Changing a nanobody against a Streptomyces carrier domain-containing protein

The surface this nanobody covered was a largely helical patch on a carrier domain-containing protein from Streptomyces, with exposed leucines and phenylalanines bordered by loops and charged side chains. All structures and outcomes described here were computed, and none was measured.

The target sequence, which may be one domain of the protein: MNETEAAIRSIVVNDLFCEIPESEIGVDDGLRDVLALDSLGFLELRVACEQKFGVEISEADFTPEHFASIRSVAELIHRLRRSRLETA

The starting nanobody: DVQLVESGGGLVQPGGSLRLSCAASGFTLSDYIMSWFRQAPGKEREFIGAISWSRDKTYYAVSEKGRFTISRDNSKNTLYLQMNSLRPEDTAVYYCAAIPLSSDDDNPFDFRYWGQGTLVTVSS

Predicted starting complex, target first:
């Protein structure tokens, strides 16, 4: 688990009120299916990730595929951060 | 049935302020997640923020933080977007949108109900 994944897991537990103990959450667990995020939870996660990682998540980035798991969100974050560096 | 009607758009000078309204009919705002979006011509639609009565919380996109405020008036079943320190790049059609809190069609990636939009032009 990398630092980005650990930070997203912390957001899911501490900010989104996931009922699963943090130590039991896998980075490949489904955010909807296993971690039980509802629509509000996904919107909160979008905003929390923007704030935490200093990225902008566009409508094209906010997809079920990108938000399937902690790992997929972390991969999106890494791509967005690289994109910003290339166009800065 | 569910309808969302935005109003309050118009021409405003840079640095000015404007309050948009979204009047809802056919449902009670508190049963839905409500959001504001905008779209400039030729650009992709942009998320501004969302509000949930169930969490008594409002969520804003990073790019809009600090200038825009989402609020509501439950007695009028109306959502508001207060926009301050407006810039020419804020020129867009502004939309309100809704998804039910507890429906099978609960899809945060594609809001089910949309208003027709209200144009905001920021120009000197």
């Amino acid at each position: 688990m990398n630092e980005t994944e650990a930070a997203i897991r912390s957001i899911v537990v501490n900010d989104l009120f996931c009922e699963i103990p943090e130590s039991e959450i896998g980075v490949d667990d489904g955010l909807r299916d296993v971690l039980a995020l509802d629509s509000l939870g996904f919107l909160e996660l979008r905003v929390a990730c923007e704030q935490k990682f200093g990225v902008e998540i566009s409508e094209a980035d906010f997809t079920p595929e990108h938000f399937a798991s902690i790992r997929s969100v972390a991969e999106l974050i890494h791509r967005l951060r690289r994109s910003r560096l290339e166009t800065a | 049935d569910v309808q969302l009607v935005e109003s309050g758009g118009g021409l405003v000078q840079p640095g000015g302020s404007l309050r948009l309204s979204c009047a809802a009919s056919g449902f009670t705002l508190s049963d839905y997640i409500m959001s504001w979006f905008r779209q400039a011509p030729g650009k992709e639609r942009e998320f501004i923020g969302a509000i949930s009565w169930s969490r008594d919380k409002t969520y804003y996109a990073v790019s809009e933080k600090g200038r825009f405020t989402i609020s509501r008036d439950n007695s009028k079943n109306t959502l508001y977007l207060q926009m301050n320190s407006l810039r020419p790049e804020d020129t867009a059609v502004y939309y309100c949108a809704a998804i039910p809190l507890s429906s099978d069609d609960d899809n945060p990636f594609d809001f089910r109900y949309w208003g027709q939009g209200t144009l905001v032009t920021v120009s000197s």

Residues are numbered sequentially along each chain, without an antibody scheme. In the starting model, the binder's I33 in CDR1 and S52, R55 and Y59 in CDR2 gathered around target L40. In CDR3, P108 lay against target S39, F42, L43 and F62, while F109 sat among target F42, F62, T63, P64 and F67. Framework residues F37, F47 and V62 met target E59, R46 and E50, respectively.

The first variant combined L101->I and S103->H in CDR3 and was predicted to be helpful. Neither old residue had kept steady contact with the target. Now I101 rested on target L40, and H103 lay against target R32 and A36, hydrogen bonding to the R32 backbone. Engaging an idle stretch of loop probably explained the gain, though neither swap could be credited alone. Both were carried forward.

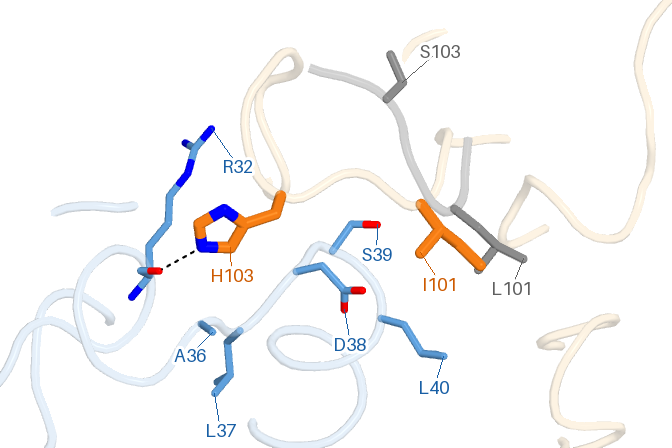
L101->I and S103->H near target R32, A36 and L40, with the old binder laid onto the new pose, old side chains gray, new ones orange and target residues blue. These views use one predicted model apiece and draw its polar contacts as dashes; some don't hold up in repeat predictions, and the text doesn't count them.

Pairing I99->R with F109->W, also in CDR3, was predicted to be harmful. R99 still touched target S39, and W109 kept the phenylalanine's neighbours, while binder I33 lost target L43. The larger ring may have fitted less comfortably, but such similar contacts did not explain the result.

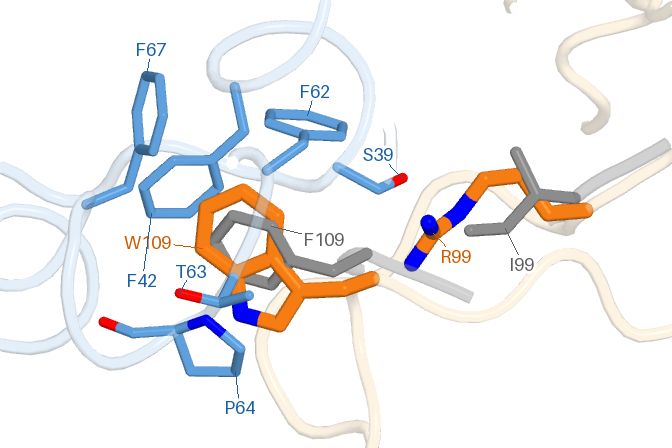
I99->R and F109->W with target S39, F42, F62, T63, P64 and F67.

Y59->R in CDR2 was predicted to be very harmful. In the best design so far, the tyrosine spanned target L40, L43, E44 and V47 and hydrogen bonded to E44. Arginine touched only E44, and the nanobody shifted on the target. A positive charge near a glutamate was apparently a poor exchange for a ring covering the nonpolar face of the helix.

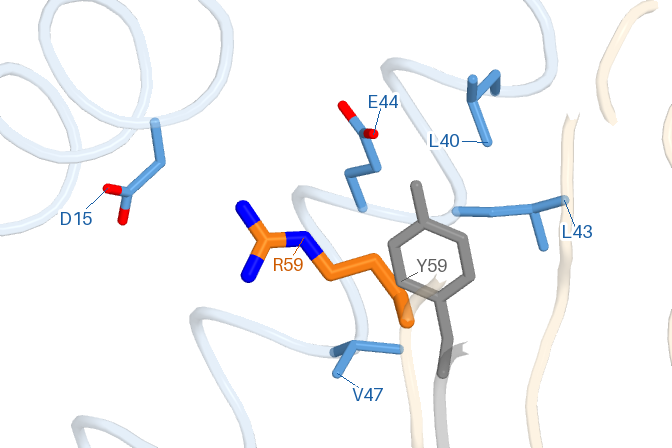
Y59->R beside target L40, L43, E44 and V47.

R55->N in CDR2 and S102->N in CDR3 together came out as harmful in the prediction. R55 had leaned on target L40 and formed a salt bridge with E44, and the shorter, neutral asparagine did neither. N102 settled against target D38, which serine had only grazed, but the binder's F47, A50 and Y59 all lost target L43. Either set of losses could have mattered.

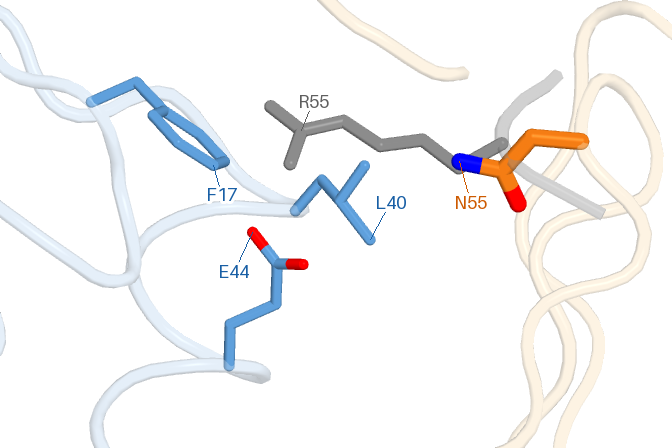
R55->N with target F17, L40 and E44.

The CDR3 swap D104->E was predicted to be harmful. Aspartate had just brushed target R32, and glutamate found no lasting partner. Binder D106 gained a salt bridge to target R32 and hydrogen bonds to S39, yet binder F47, A50 and Y59 again came off target L43. This suggested that extra polar contacts did not repay the loss of cover over that leucine.

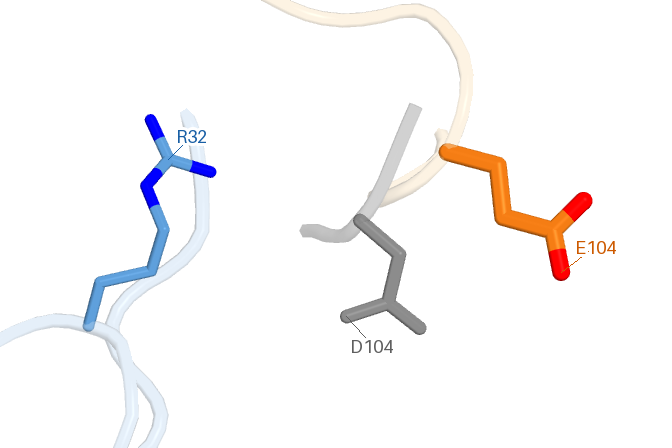
D104->E next to target R32.

For Y59->G in CDR2 with P108->L in CDR3, the predicted effect was harmful. Glycine gave up all of the tyrosine's contacts along the helix, and binder V62 lost its backbone hydrogen bond to target E50. L108 kept the proline's contacts with target R32, S39 and F42, while binder S102 gained hydrogen bonds to S39. Removing the ring looked the likelier cost, although the pairing left that open.

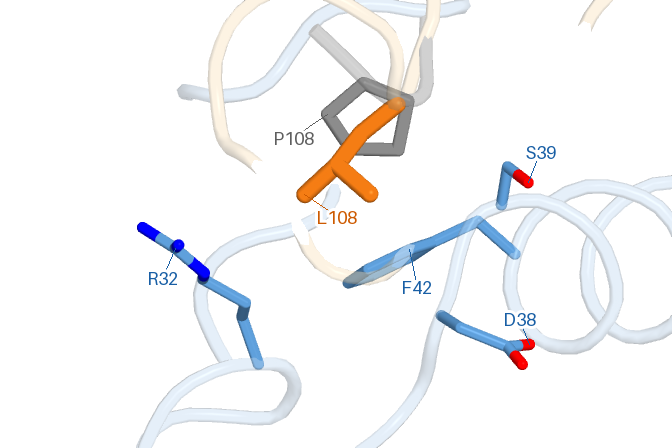
P108->L among target R32, D38, S39 and F42.

A variant carrying I33->M in CDR1 and P100->T in CDR3 was predicted to be severely harmful. I33 had touched target S39, L40 and L43, and the backbone of P100 had hydrogen bonded to S39. The variant could not be placed reliably on the target, so there were no new contacts to read. Both swaps introduced more flexible residues, which might have loosened this region.

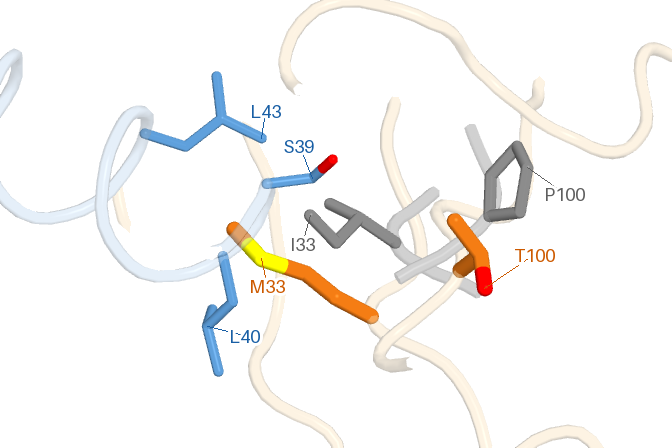
I33->M and P100->T with target S39, L40 and L43.

I99->K together with P108->L was predicted to be helpful. K99 only skimmed target S39 and F62, whereas isoleucine had rested on S39. L108 added target D38 to the proline's contacts, and the backbone of binder S102 hydrogen bonded to both the backbone and side chain of target S39. Those bonds had also appeared in the earlier L108 variant, so replacing the proline may have let CDR3 settle differently. Neither swap was tested alone, and both entered the best design so far.

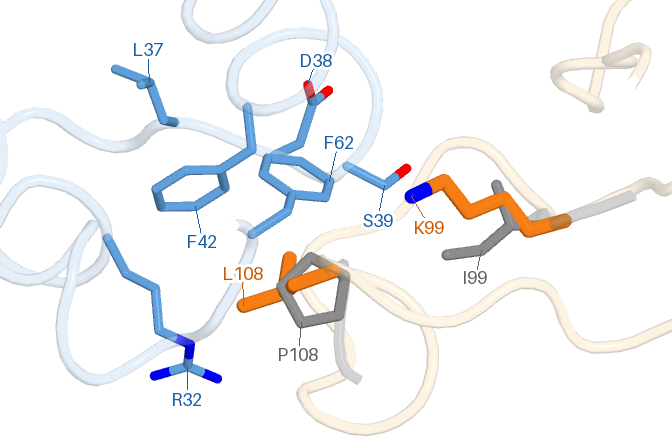
I99->K and P108->L near target R32, D38, S39, F42 and F62.

On that background, A50->K in CDR2 with H103->F in CDR3 was predicted to be very harmful. The small A50 had sat against target L43, while H103 had touched target D38 and hydrogen bonded with R32 and A36. No trustworthy arrangement of the complex emerged afterwards. Crowding a long, charged lysine against a leucine was a plausible cause, as was removing the histidine's polar ring.

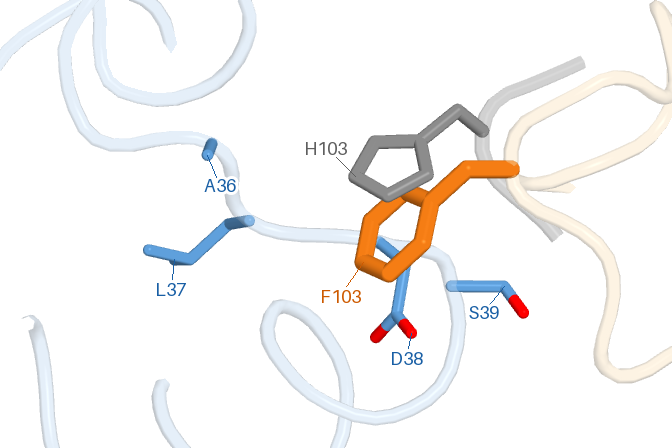
H103->F near target A36, L37, D38 and S39, with the variant laid onto the earlier design's pose.

By itself, F109->T was predicted to be strongly harmful. Phenylalanine had nestled among target F42, F62, T63, P64 and F67, but threonine reached only E59 and F62. Binder L108 picked up target F62 and T63, evidently without compensating. A small polar side chain seemed unable to fill this aromatic site.

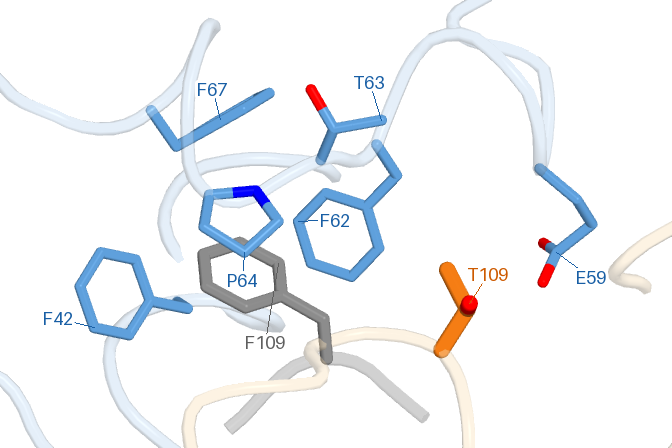
F109->T with target F42, E59, F62, T63, P64 and F67.

By itself, S52->V in CDR2 was predicted to be helpful. Both residues touched target L40, but valine offered a branched hydrocarbon surface in place of a hydroxyl, probably a better match for leucine. Binder I33 also regained target L43 while leaving S39, and binder K99 settled onto S39. The gain came even though binder R55 lost its salt bridge to target E44 and its packing on L40. V52 was kept in the best design so far.

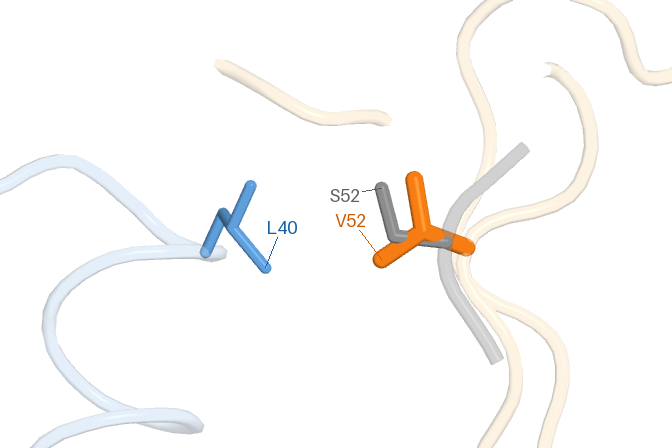
S52->V beside target L40.

A50->L in CDR2 and I101->M in CDR3 were jointly predicted to be harmful. L50 still met target L43 and M101 still met target L40, while binder F47 moved from target L43 to V47. Extra bulk at position 50 may have displaced that ring, but the contacts gave no clear explanation.

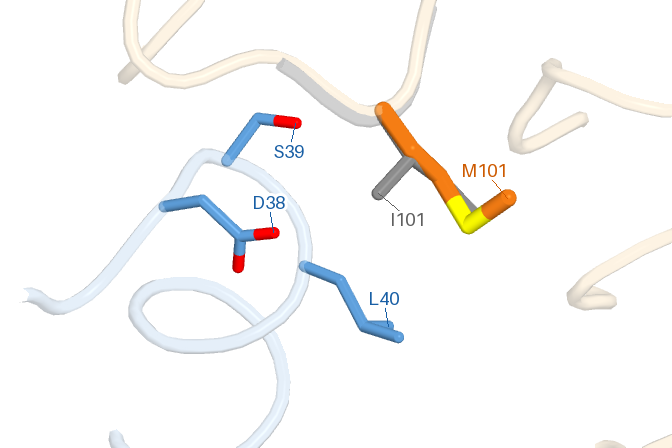
I101->M near target D38, S39 and L40.

With I33->L in CDR1 and F109->H in CDR3, the predicted effect was very harmful. L33 held target L43 but lost L40. H109 touched target E59 and F62 and hydrogen bonded to the F62 backbone, abandoning F42, T63, P64 and F67. The resemblance to T109 suggested that a smaller, more polar ring was inadequate, though the CDR1 swap may have contributed.

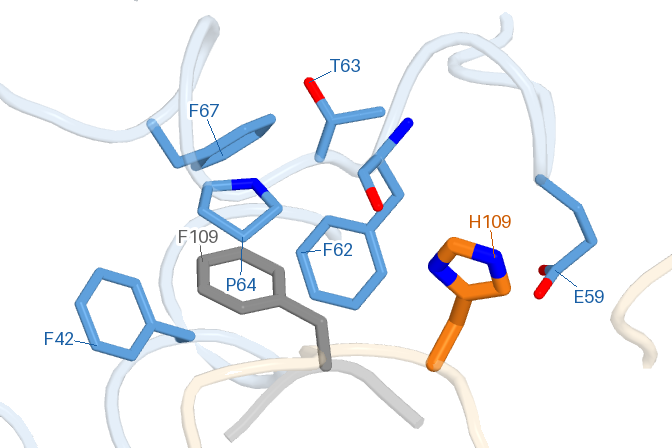
F109->H with target F42, E59, F62, T63, P64 and F67.

The single swap F109->E was predicted to be severely harmful. Of the phenylalanine's partners, only target F62 remained, and neighbouring binder L108 lost target R32 and D38. A carboxylate is costly to bury among nonpolar rings, and the nearby target E59 may have made it still less welcome.

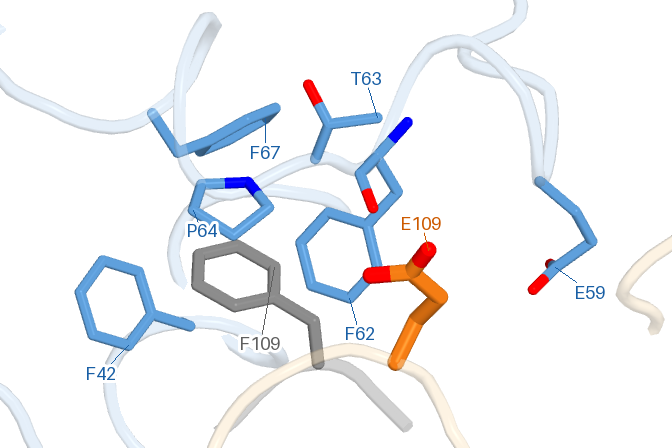
F109->E with target F42, E59, F62, T63, P64 and F67.

Introducing H103->P and L108->P into CDR3 was predicted to be very harmful. P103 made no stable contact, giving up the histidine's links to target R32, A36 and D38, and P108 lacked the leucine's contact with D38. Binder S102 lost its bond to the backbone of target S39, while binder V52 and I101 left target L40. Proline restricts the backbone and has no amide hydrogen to donate, so a reshaped loop was a reasonable explanation.

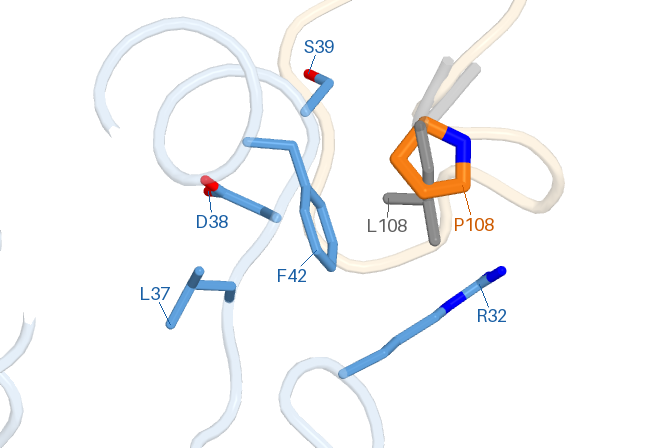
L108->P among target R32, L37, D38, S39 and F42.

Y59->R in CDR2, this time with D105->W in CDR3, was predicted to be harmful. Arginine kept the tyrosine's contacts with target E44 and V47 and formed a salt bridge to E44. W105 lay against target R32 in place of the aspartate's salt bridge, and binder V52 lost target L40. The result agreed with a preference for tyrosine at 59, although the tryptophan's share was unknown.

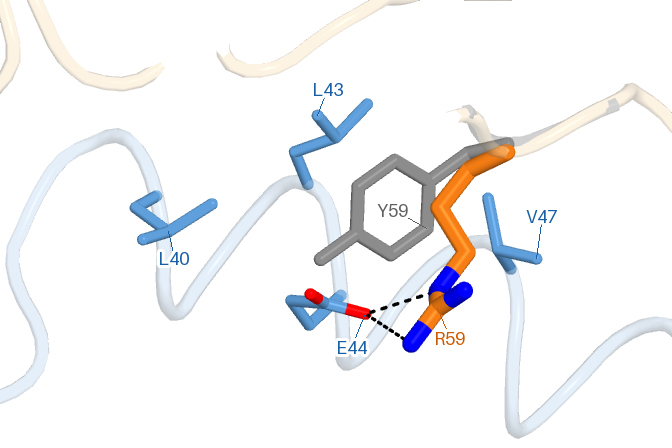
Y59->R alongside target L40, L43, E44 and V47.

D105->L alone was predicted to be harmless, leaving things about level. Leucine replaced the salt bridge to target R32 with packing against the same residue, and binder I33 regained target S39. The charge pair therefore seemed dispensable, perhaps because water competes well for such partners. With no clear gain, the swap was not kept.

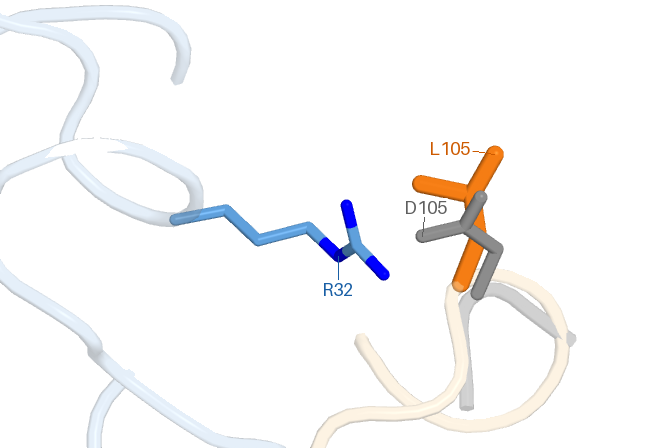
D105->L next to target R32.

R55->I in CDR2 with H103->T in CDR3 was predicted to be harmless, making little difference. By then R55 only grazed target L40, and isoleucine had no steady partner. T103 stayed against target D38 but lost the histidine's hydrogen bonds to R32 and A36. Those bonds appeared not to be essential, unless the swaps offset each other. Neither was carried forward.

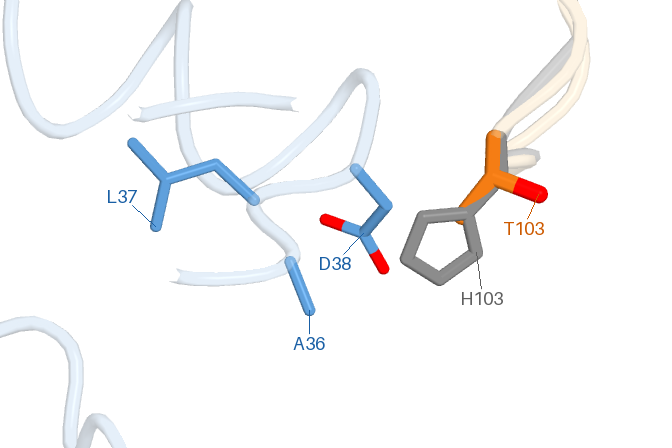
H103->T near target A36, L37 and D38.

The best design overall carried I99->K, L101->I, S103->H, P108->L and S52->V. It was predicted to be far better than the starting nanobody, with a confidently modelled interface.

Its sequence: DVQLVESGGGLVQPGGSLRLSCAASGFTLSDYIMSWFRQAPGKEREFIGAIVWSRDKTYYAVSEKGRFTISRDNSKNTLYLQMNSLRPEDTAVYYCAAKPISHDDDNLFDFRYWGQGTLVTVSS

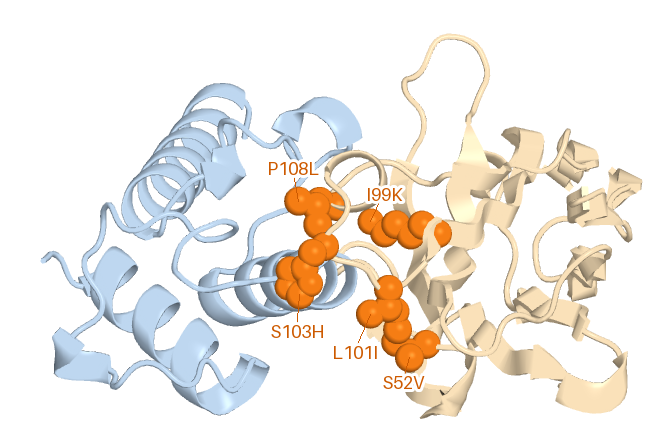
The whole final complex, with the target pale blue, the binder pale orange and side chains that differ from the start as orange spheres.

Taken together, the predictions favored a binder with aromatic anchors at 109 and 59. Phenylalanine suited 109, against target F42, F62, P64 and F67, and tyrosine suited 59, where it covered the helix and hydrogen bonded to target E44. Every variant that replaced either did worse. Around target L40 and L43, the preferred binder residues were compact and nonpolar: I33, A50, V52 and I101, of which only the valine's benefit was isolated. In CDR3, the favored combination included K99 and L108, with the backbone at 100 and 102 hydrogen bonding to target S39.

The predictions argued against polar or charged residues at binder position 109 and arginine at 59. Less directly, from paired swaps, they also disfavored tryptophan at 109, glycine at 59, extra bulk at 50, and prolines at 103 and 108 together. There was more freedom at 105, and apparently for isoleucine at 55 with threonine at 103. On this surface, well-fitted nonpolar packing seemed to count for more in predicted binding than the salt bridges around it.